The binder covers a patch of loops and short helical stretches on an MBL fold metallo-hydrolase from Staphylococcaceae. Proteins of this fold typically hold metal ions at their active site. The patch is mixed: greasy and aromatic side chains sit beside charged ones, so a partner has to offer both oily surface and well-placed polar groups. No binding was measured here; every structure and every effect described is a computed prediction.

Target sequence: MEIKVLPLGPLETNCYILKQEDEVLIVDPSGEADRIIDTVPKDSRVKAILLTHAHFDHIGALDKVASHFGVDTWIGIEEEDWLGDPSKNGSAKYSNMGIEAIESSITPEIIKPGEREIGKFHFEALHTPGHSPGSMSFLFQDFIISGDVLFNGGIGRTDLYQGDHETLIRSIRKKLYTQRNDLTVYSGHGPETTIGSEKQTNPFIRG

Starting binder sequence: LSTYEKIMGAIIFAMHMGSDPARLAPILAELRAAYDRAAGSSRGLLTEDEKQRLRDALQQFQDQIDEMARKQAEKERNQ

A model of the two together, with the target as the first chain:
Amino acid sequence: MEIKVLPLGPLETNCYILKQEDEVLIVDPSGEADRIIDTVPKDSRVKAILLTHAHFDHIGALDKVASHFGVDTWIGIEEEDWLGDPSKNGSAKYSNMGIEAIESSITPEIIKPGEREIGKFHFEALHTPGHSPGSMSFLFQDFIISGDVLFNGGIGRTDLYQGDHETLIRSIRKKLYTQRNDLTVYSGHGPETTIGSEKQTNPFIRG
Amino acid sequence: LSTYEKIMGAIIFAMHMGSDPARLAPILAELRAAYDRAAGSSRGLLTEDEKQRLRDALQQFQDQIDEMARKQAEKERNQ
Repeated sequence: MEIKVLPLGPLETNCYILKQEDEVLIVDPSGEADRIIDTVPKDSRVKAILLTHAHFDHIGALDKVASHFGVDTWIGIEEEDWLGDPSKNGSAKYSNMGIEAIESSITPEIIKPGEREIGKFHFEALHTPGHSPGSMSFLFQDFIISGDVLFNGGIGRTDLYQGDHETLIRSIRKKLYTQRNDLTVYSGHGPETTIGSEKQTNPFIRG
Repeated sequence: LSTYEKIMGAIIFAMHMGSDPARLAPILAELRAAYDRAAGSSRGLLTEDEKQRLRDALQQFQDQIDEMARKQAEKERNQ
């Protein structure tokens, strides 16, 4: 499986383009829709868009990318109504600073926790709340896409709409720090890391 | 990116990504200093409208830091 990381939009939010043979998943179409579209190989088929969560910086190119490829968007149930609500997705707070308020017209599909299969992709969807109530992590063979749960040297903030610190700590300990130490973590911001490295050195939560 | 876009982007990034008022306070001070240098430049790096938008954003960031600090102090007193 091939992975491309595009740090896009005003917060340089990591968009992941996953390729398995001739099929593609797009995770968190954060911004700059034309760059996302141009990065998808012409001889491939996009199967779905996955969202780790619905904060504005992870969904900035959602409508354009979904329309271009004609594919469904998948999100955790707790954030189903956030795509169309700027106060919930946080875009309203920054509308006076050049961030356009996001009122997406997309009706998402709900990704439930557990083993999932989309086309040739096999992964486990983990419910990892705390940064947001519907935060999902996507566990593959050799990596996890964690969104804004666990970062290289950090954790997601928990003081935004419906965030909760103890919930985030529990999610990291129960769902991420129980994974093998050499598992790669691809987060919503910044560089990759590993479970083992963060368990040893993360200043906010040790294993 | 223009000078305006660089400073505004950094303000938004710090406001959205940061959650510790003690770590954010020096970041705000650096951003205000960057604003002061750009706004005082004889090369016209910022329009008057851009100056006002940046002052408003810096004030919003300060208000956020103050609110975070107030909530943190209140939580510690109630433990």

On the target, the oily part of the patch comprises Pro10, Leu11, Phe56, Tyr94, Met97, Ile99, Phe151 and Leu160, with His55 and His189 nearby. The charged part comprises Asp57, Lys93, Arg157 and Asp159. The binder is a three-helix minibinder of 79 residues. Its first helix does most of the work: Met8, Ile12, Phe13, Met15, His16 and Met17 all face the target. Ile12 is the most buried in greasy company, lying against the target's Leu11, Tyr94, Met97 and Ile99. The third helix adds Ala57, Gln60 and Gln64 along the target's Lys93 and Met97. The second helix faces away. The starting design is the first parent, and each step below is compared with the parent of that moment.

Step 1: Ala57Tyr

Ala57 sits on the binder's third helix, where its small side chain rests against the target's Met97. The replacement puts a large aromatic ring there. It is expected to hurt badly, and the parent stays as it is. The model does not settle on a trustworthy placement for Tyr57, so its new contacts cannot be read. The likely reason is size: a helix lying this close to the target may have no room for a ring.

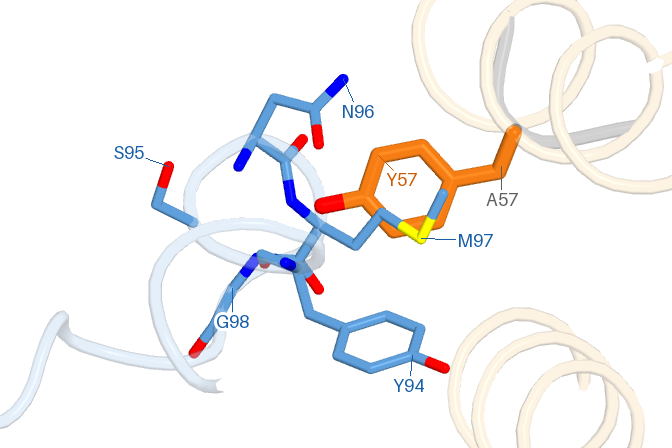
Ala57Tyr laid over the parent's pose, with the old side chain in gray, the new one in orange and the target's Tyr94, Ser95, Asn96, Met97 and Gly98 in blue. In every panel, a dashed line is a polar contact in that particular model; the discussion ignores those that don't recur across predictions.

Step 2: Met15Phe

Met15, on the first helix, touches the target's Tyr94 and Met97, and its backbone hydrogen-bonds to the target's Arg157. Phenylalanine keeps the position oily but swaps a flexible chain for a rigid ring. The modelled interaction gets weaker, and the parent is kept. No dependable pose emerges for Phe15. Since both residues are hydrophobic, shape is the more plausible culprit than polarity.

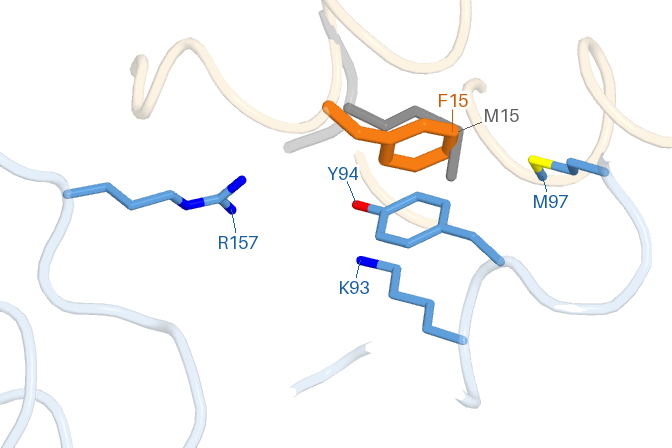
Met15Phe laid over the parent's pose, beside the target's Lys93, Tyr94, Met97 and Arg157.

Step 3: Arg23His

Arg23 belongs to the second helix and has no lasting contact with the target. Replacing it with histidine leaves the predicted strength essentially unchanged, so the parent remains. His23 makes no lasting contact either, which fits a position outside the interface.

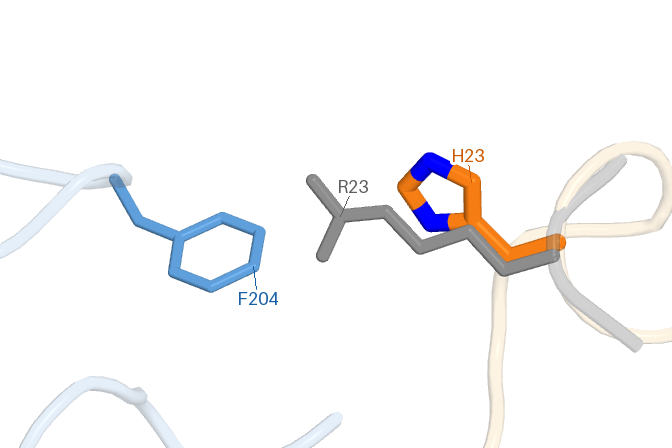
Arg23His on the binder's second helix, with the target's Phe204 drawn.

Step 4: Met8Gly, Phe13His and Met68Ile

Three replacements arrive together. On the first helix, Met8 lies against the target's Met97 and Phe13 against its Leu11; on the third, Met68 only grazes the target's Arg157 and Asp159. The combination is expected to hurt badly, and none of it is carried forward. The new residues have no reliable modelled positions. Two oily anchors are lost at once, one to a residue with no side chain and one to a more polar ring, which probably matters, but the step cannot say which replacement costs most.

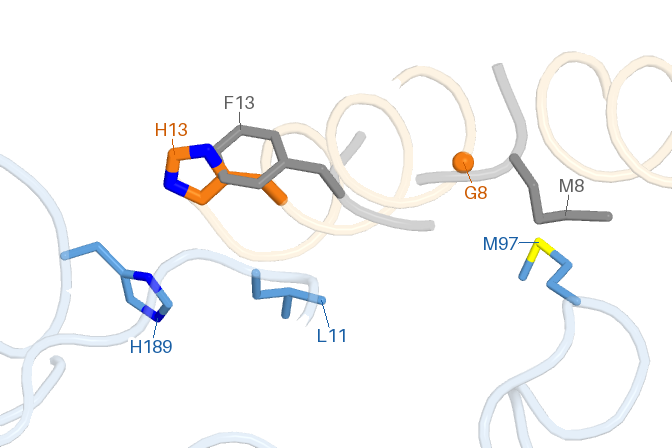
Phe13His and Met8Gly near the target's Leu11, Met97 and His189.

Step 5: His16Leu, Ser19Glu and Ala57Glu

His16 is the busiest residue of the first helix. Its side chain nestles among the target's Leu11, Phe56 and Tyr94 and hydrogen-bonds to Asp57, while its backbone bonds to Tyr94 and Arg157. Ser19, in the loop that follows, just brushes the target's Arg157 and Asp159, and Ala57 rests on Met97. With all three replaced, the modelled interaction gets weaker and the parent stands. The new contacts are not resolved with confidence. Leucine cannot hydrogen-bond to Asp57 through its side chain, a plausible part of the loss, though the three effects remain tangled.

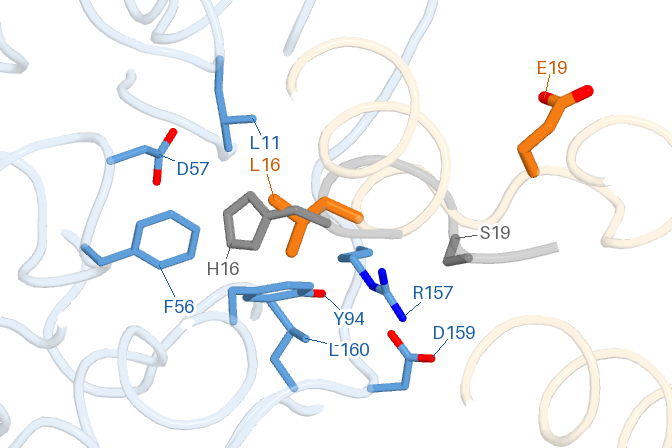
His16Leu and Ser19Glu among the target's Leu11, Phe56, Asp57, Tyr94, Arg157, Asp159 and Leu160.

Step 6: His16Phe

Here the same histidine, with the same contacts to the target's Leu11, Phe56, Tyr94, Asp57 and Arg157, is replaced alone. Phenylalanine is aromatic too, but has no polar group on its ring. The replacement is expected to hurt, and His16 stays in the parent. Phe16 has no well-defined pose. An aromatic ring by itself seems not to be enough; the lost ability to hydrogen-bond to Asp57 is the likely reason.

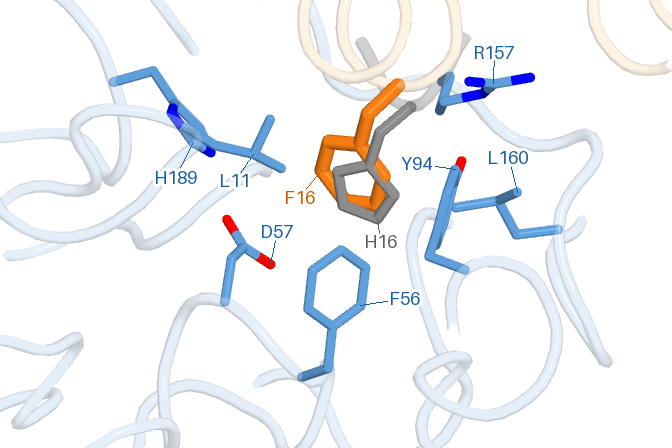
His16Phe near the target's Leu11, Phe56, Asp57, Tyr94, Arg157, Leu160 and His189.

Step 7: Gly18Phe, Gln64Asp and Met68Asn

Gly18, in the loop after the first helix, offers its backbone to the target's Arg157. Gln64, on the third helix, hydrogen-bonds to the target's Lys93, and Met68 skims Arg157 and Asp159. Together, the three replacements make the modelled interaction much stronger, and all three pass into a new parent. Phe18 keeps the backbone hydrogen bond to Arg157, Asp64 forms a salt bridge with Lys93, and Asn68 still has only slight contact. Opposite charges at Asp64 and Lys93 make good chemical sense, but the gain cannot be divided among the three from this step.

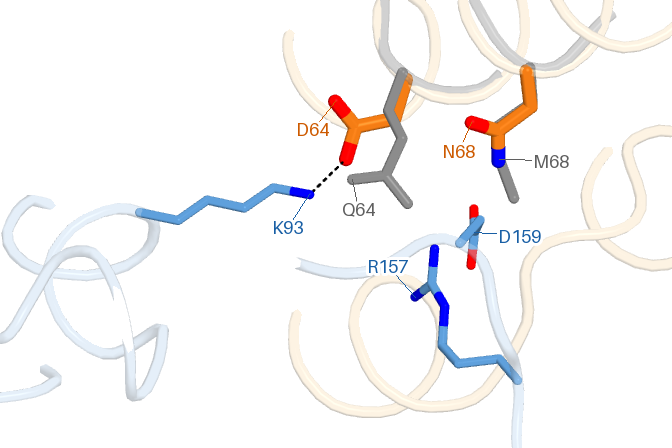
Gln64Asp and Met68Asn facing the target's Lys93, Arg157 and Asp159.

Step 8: Met8Val, Phe18Trp and Gln60Met

In the new parent, Met8 and Gln60 both lie against the target's Met97, and Phe18 holds Arg157 through its backbone. This trio makes the modelled interaction weaker, so the parent is unchanged. The direct contacts largely survive: Val8 still meets Met97, Trp18 keeps its backbone bond, and Met60 reaches both Lys93 and Met97. The losses fall elsewhere, as Met15 lets go of Met97 and His16 gives up its side-chain and backbone contacts with Tyr94. A slight shift of the first helix could explain this, but no single replacement can be blamed.

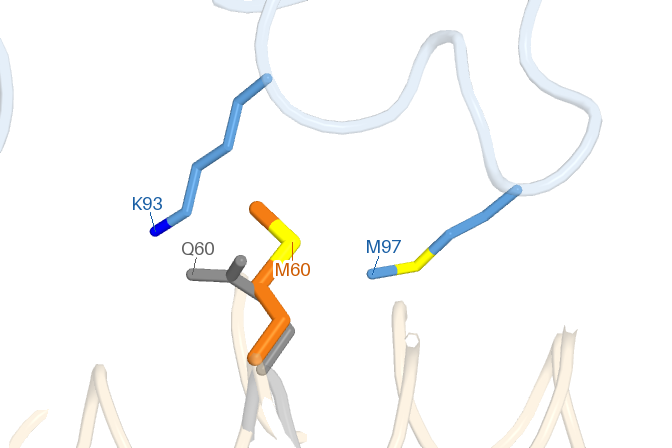
Gln60Met beside the target's Lys93 and Met97.

Step 9: Gly9His

Gly9, on the first helix, has only a faint contact with the target's Pro10. Histidine gives this bare spot a side chain. The replacement is expected to help, and His9 joins the parent from which the next step starts. It now sits firmly against Pro10, while the side chain of Gln60 trades its contact with Met97 for a hydrogen bond to the backbone of Lys93. The added surface against Pro10 is the simplest explanation.

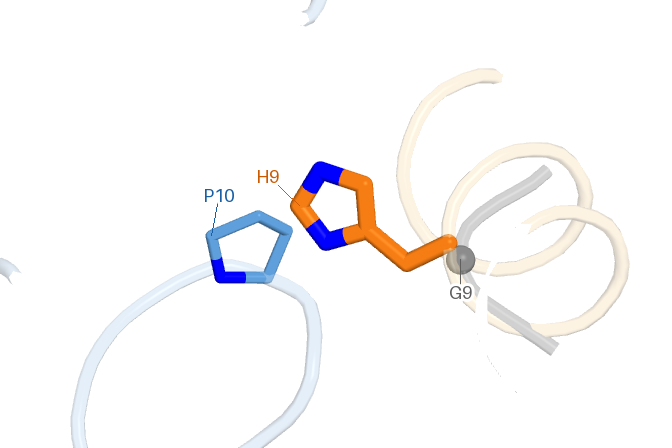
Gly9His against the target's Pro10.

Step 10: Asp36Arg, Arg37Glu and Arg43Gly

Asp36 and Arg37 lie on the second helix and Arg43 in the loop beyond it; none has a lasting contact with the target. Reversing two charges and removing a third changes the prediction hardly at all, and the parent is retained. Arg36, Glu37 and Gly43 likewise stay clear of the target, which suits so flat a result.

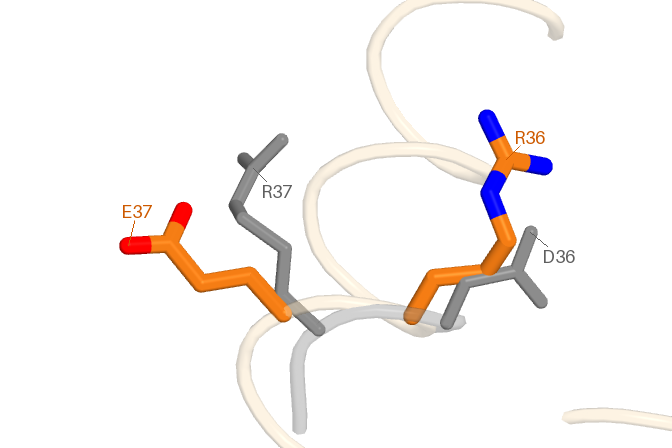
Asp36Arg and Arg37Glu on the second helix, with no target residue close enough to be drawn.

Step 11: Phe18Tyr

Phe18's recorded link to the target is its backbone hydrogen bond to Arg157. Tyrosine keeps the ring and adds a hydroxyl group. The predicted strength stays about level, and the parent keeps its phenylalanine. Tyr18 makes the same backbone bond and no new contact, so the hydroxyl appears to add nothing.

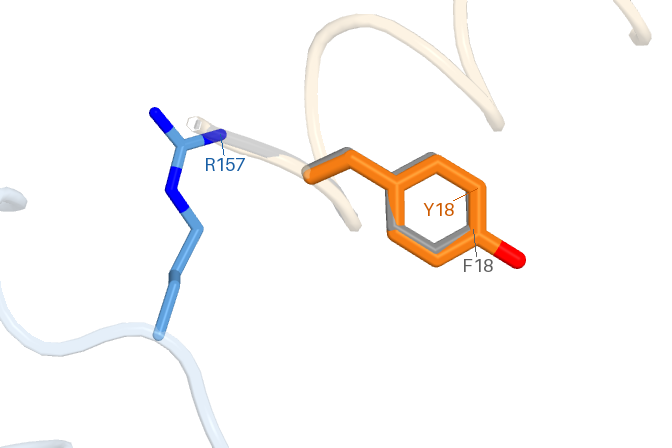
Phe18Tyr beside the target's Arg157.

Step 12: Ile11Met, Ser19Asn and Gln60Leu

Ile11 has marginal contact with the target's Met97, Ser19 brushes Arg157 and Asp159, and the side chain of Gln60 hydrogen-bonds to the backbone of Lys93. Replacing all three is expected to hurt, and the parent holds. Met11 gains nothing notable. Asn19 does form a hydrogen bond with Asp159, yet this does not rescue the set. Leu60 settles against Met97 but cannot make the bond to Lys93, a plausible contributor to a loss that the three share.

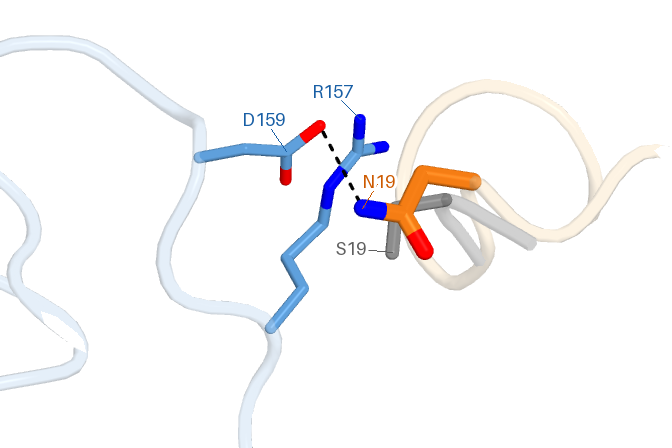
Ser19Asn near the target's Arg157 and Asp159.

Step 13: Phe18Leu

Position 18 is tested again, this time without a ring: leucine takes the place of the phenylalanine whose backbone bonds to the target's Arg157. There is no meaningful change in the modelled interaction, and the parent stays. Leu18 preserves the backbone bond. Aromaticity therefore seems unnecessary here.

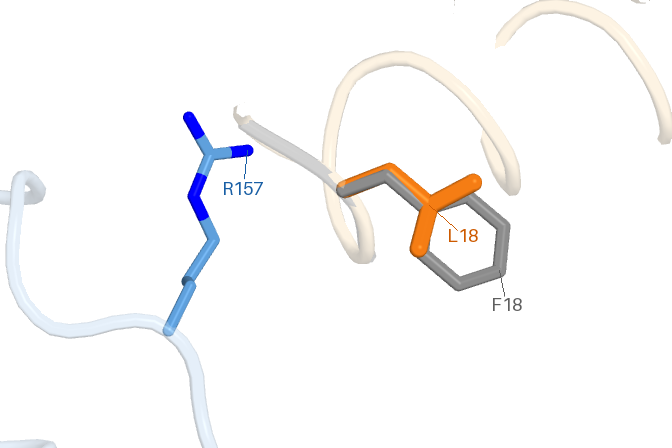
Phe18Leu beside the target's Arg157.

Step 14: Met8Gln, His16Ser and Gln60Met

Met8 covers the target's Met97, Gln60 bonds to the backbone of Lys93, and His16 makes its full set of contacts with Leu11, Phe56, Tyr94, Asp57 and Arg157. With all three replaced, the modelled interaction gets much weaker, and nothing is carried forward. Gln8 hydrogen-bonds to the backbone of Met97, and Met60 touches that residue's surface. Ser16 keeps Leu11, a hydrogen bond to Tyr94 and the backbone bond to Arg157, but loses Phe56 and Asp57. Serine is probably too small to replace histidine, although the other two changes may share the cost.

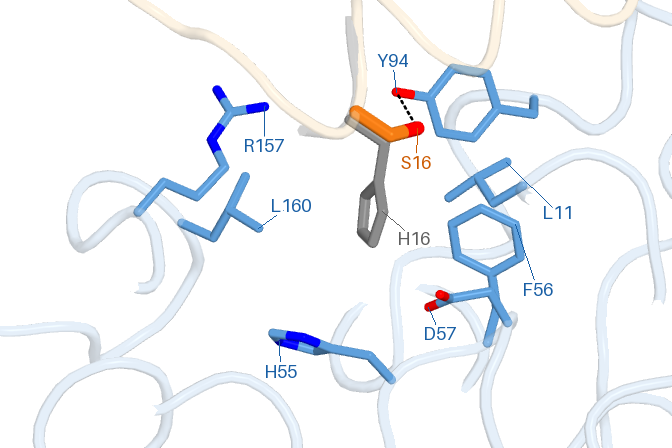
His16Ser among the target's Leu11, His55, Phe56, Asp57, Tyr94, Arg157 and Leu160.

Step 15: His9Lys

His9 rests on the target's Pro10. Lysine is longer and carries a positive charge. The replacement is expected to hurt, so His9 remains in the parent. This is surprising on contacts alone: Lys9 still touches Pro10 and adds a salt bridge with the target's Glu12. The listed contacts do not explain the loss.

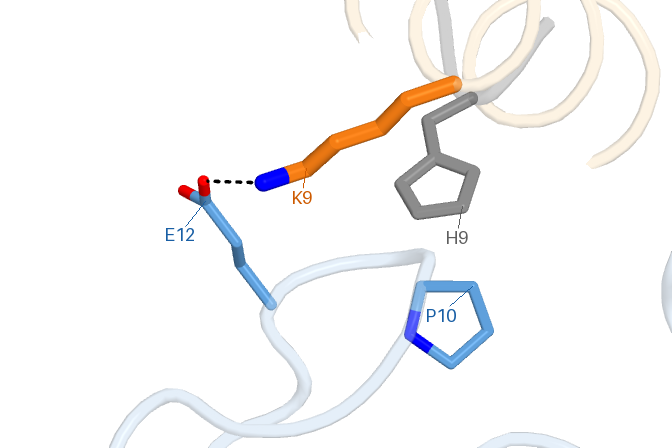
His9Lys beside the target's Pro10 and Glu12.

Step 16: Phe18Gly

This replacement returns position 18 to glycine while leaving the rest of the parent alone. Phe18 contributes its backbone hydrogen bond to the target's Arg157. Without the side chain, the modelled interaction gets much weaker, and Phe18 is kept. Gly18 has no reliable pose. Phenylalanine thus matters in this parent, even though its side chain shows no steady contact of its own; glycine's extra flexibility may loosen the loop.

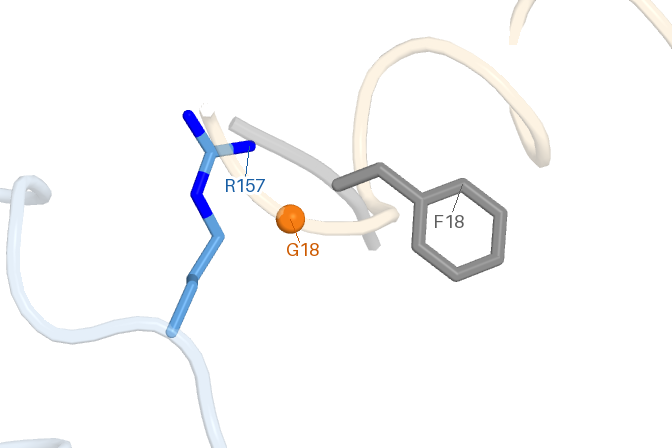
Phe18Gly laid over the parent's pose, beside the target's Arg157.

Step 17: Met8Ser, Phe13Leu and Phe18Arg

Met8 meets the target's Met97, Phe13 meets Leu11, and Phe18 bonds to Arg157 through its backbone. Changing all three is expected to hurt badly, and the parent stands. None of the new residues is placed with confidence. Arg18 would bring a positive charge towards the target's own Arg157, one possible source of trouble, but the three contributions cannot be separated.

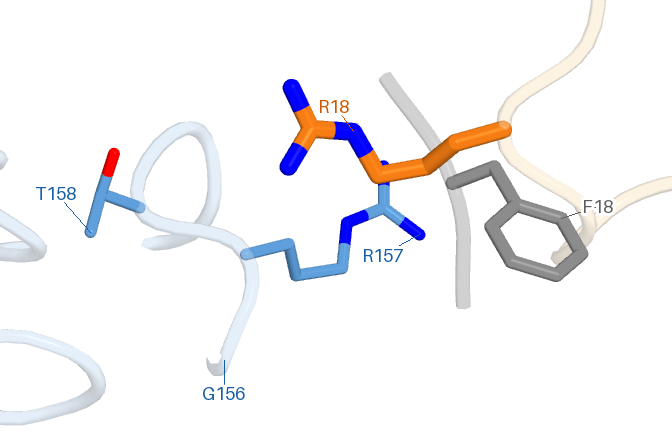
Phe18Arg near the target's Gly156, Arg157 and Thr158.

Step 18: His9Tyr, Phe18Ile and Phe61Met

His9 lies on the target's Pro10, Phe18 holds Arg157 by its backbone, and Phe61, on the third helix, has no lasting contact with the target. The combined result is roughly even with the parent, which is left unaltered. Tyr9 still covers Pro10, Ile18 keeps the backbone bond, and Met61 remains out of contact. Ser19 gains contact with Arg157 while Gln60 loses its bond to Lys93; these may offset each other.

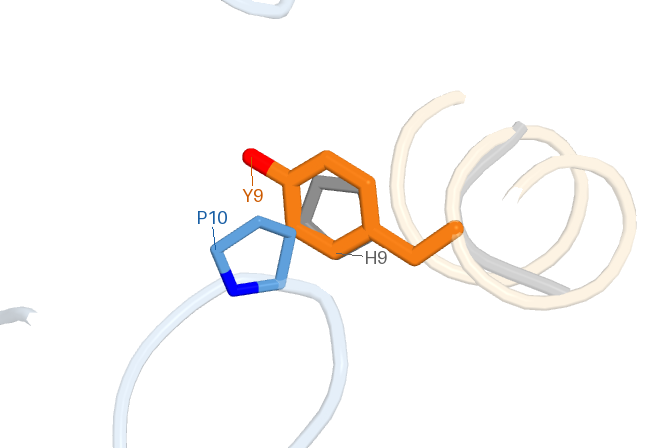
His9Tyr against the target's Pro10.

The best design overall is the parent set in step 9. It differs from the starting design by Gly9His, Gly18Phe, Gln64Asp and Met68Asn, and its predicted interaction is much stronger.

Final binder sequence: LSTYEKIMHAIIFAMHMFSDPARLAPILAELRAAYDRAAGSSRGLLTEDEKQRLRDALQQFQDDIDENARKQAEKERNQ

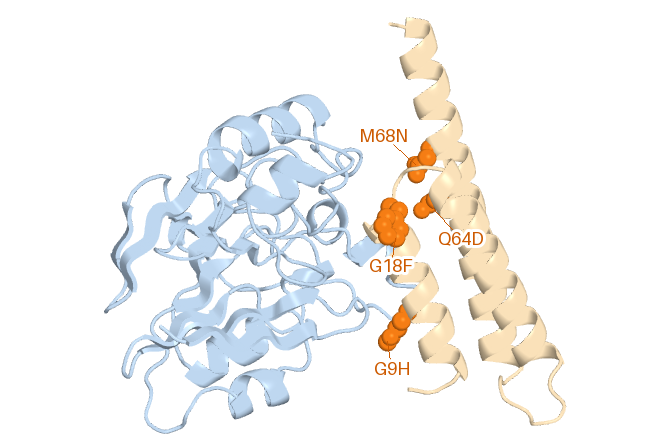
The whole final complex, with the target in pale blue, the binder in pale orange and the side chains that differ from the start as orange spheres.

What this target wants from a binder

The predictions favor a first helix that is oily along most of its face, with one polar aromatic residue set into it. That residue is His16, which fits among the target's Leu11, Phe56 and Tyr94 while bonding to Asp57. Phenylalanine alone fails there, and leucine and serine fail in company. Met15 suits its place better than phenylalanine does. Met8 and Phe13 cover Met97 and Leu11, and every set that changes them does worse, though never in a test of either alone.

Position 9 wants a side chain that covers the target's Pro10. Histidine beats both glycine and lysine, and tyrosine looks tolerable in a mixed set. Position 18 wants something other than glycine: phenylalanine, tyrosine and leucine are predicted to do equally well, while arginine appears only in a set that fails badly.

On the third helix, position 57 should stay small, since tyrosine is expected to cost a great deal. Gln60 is best left alone, because oily substitutes appear only in weaker sets. An acidic residue at 64 is a sensible match for the target's Lys93, although its own share of the gain is untested, as is that of Asn68. Changes on the second helix, away from the target, are predicted to matter little.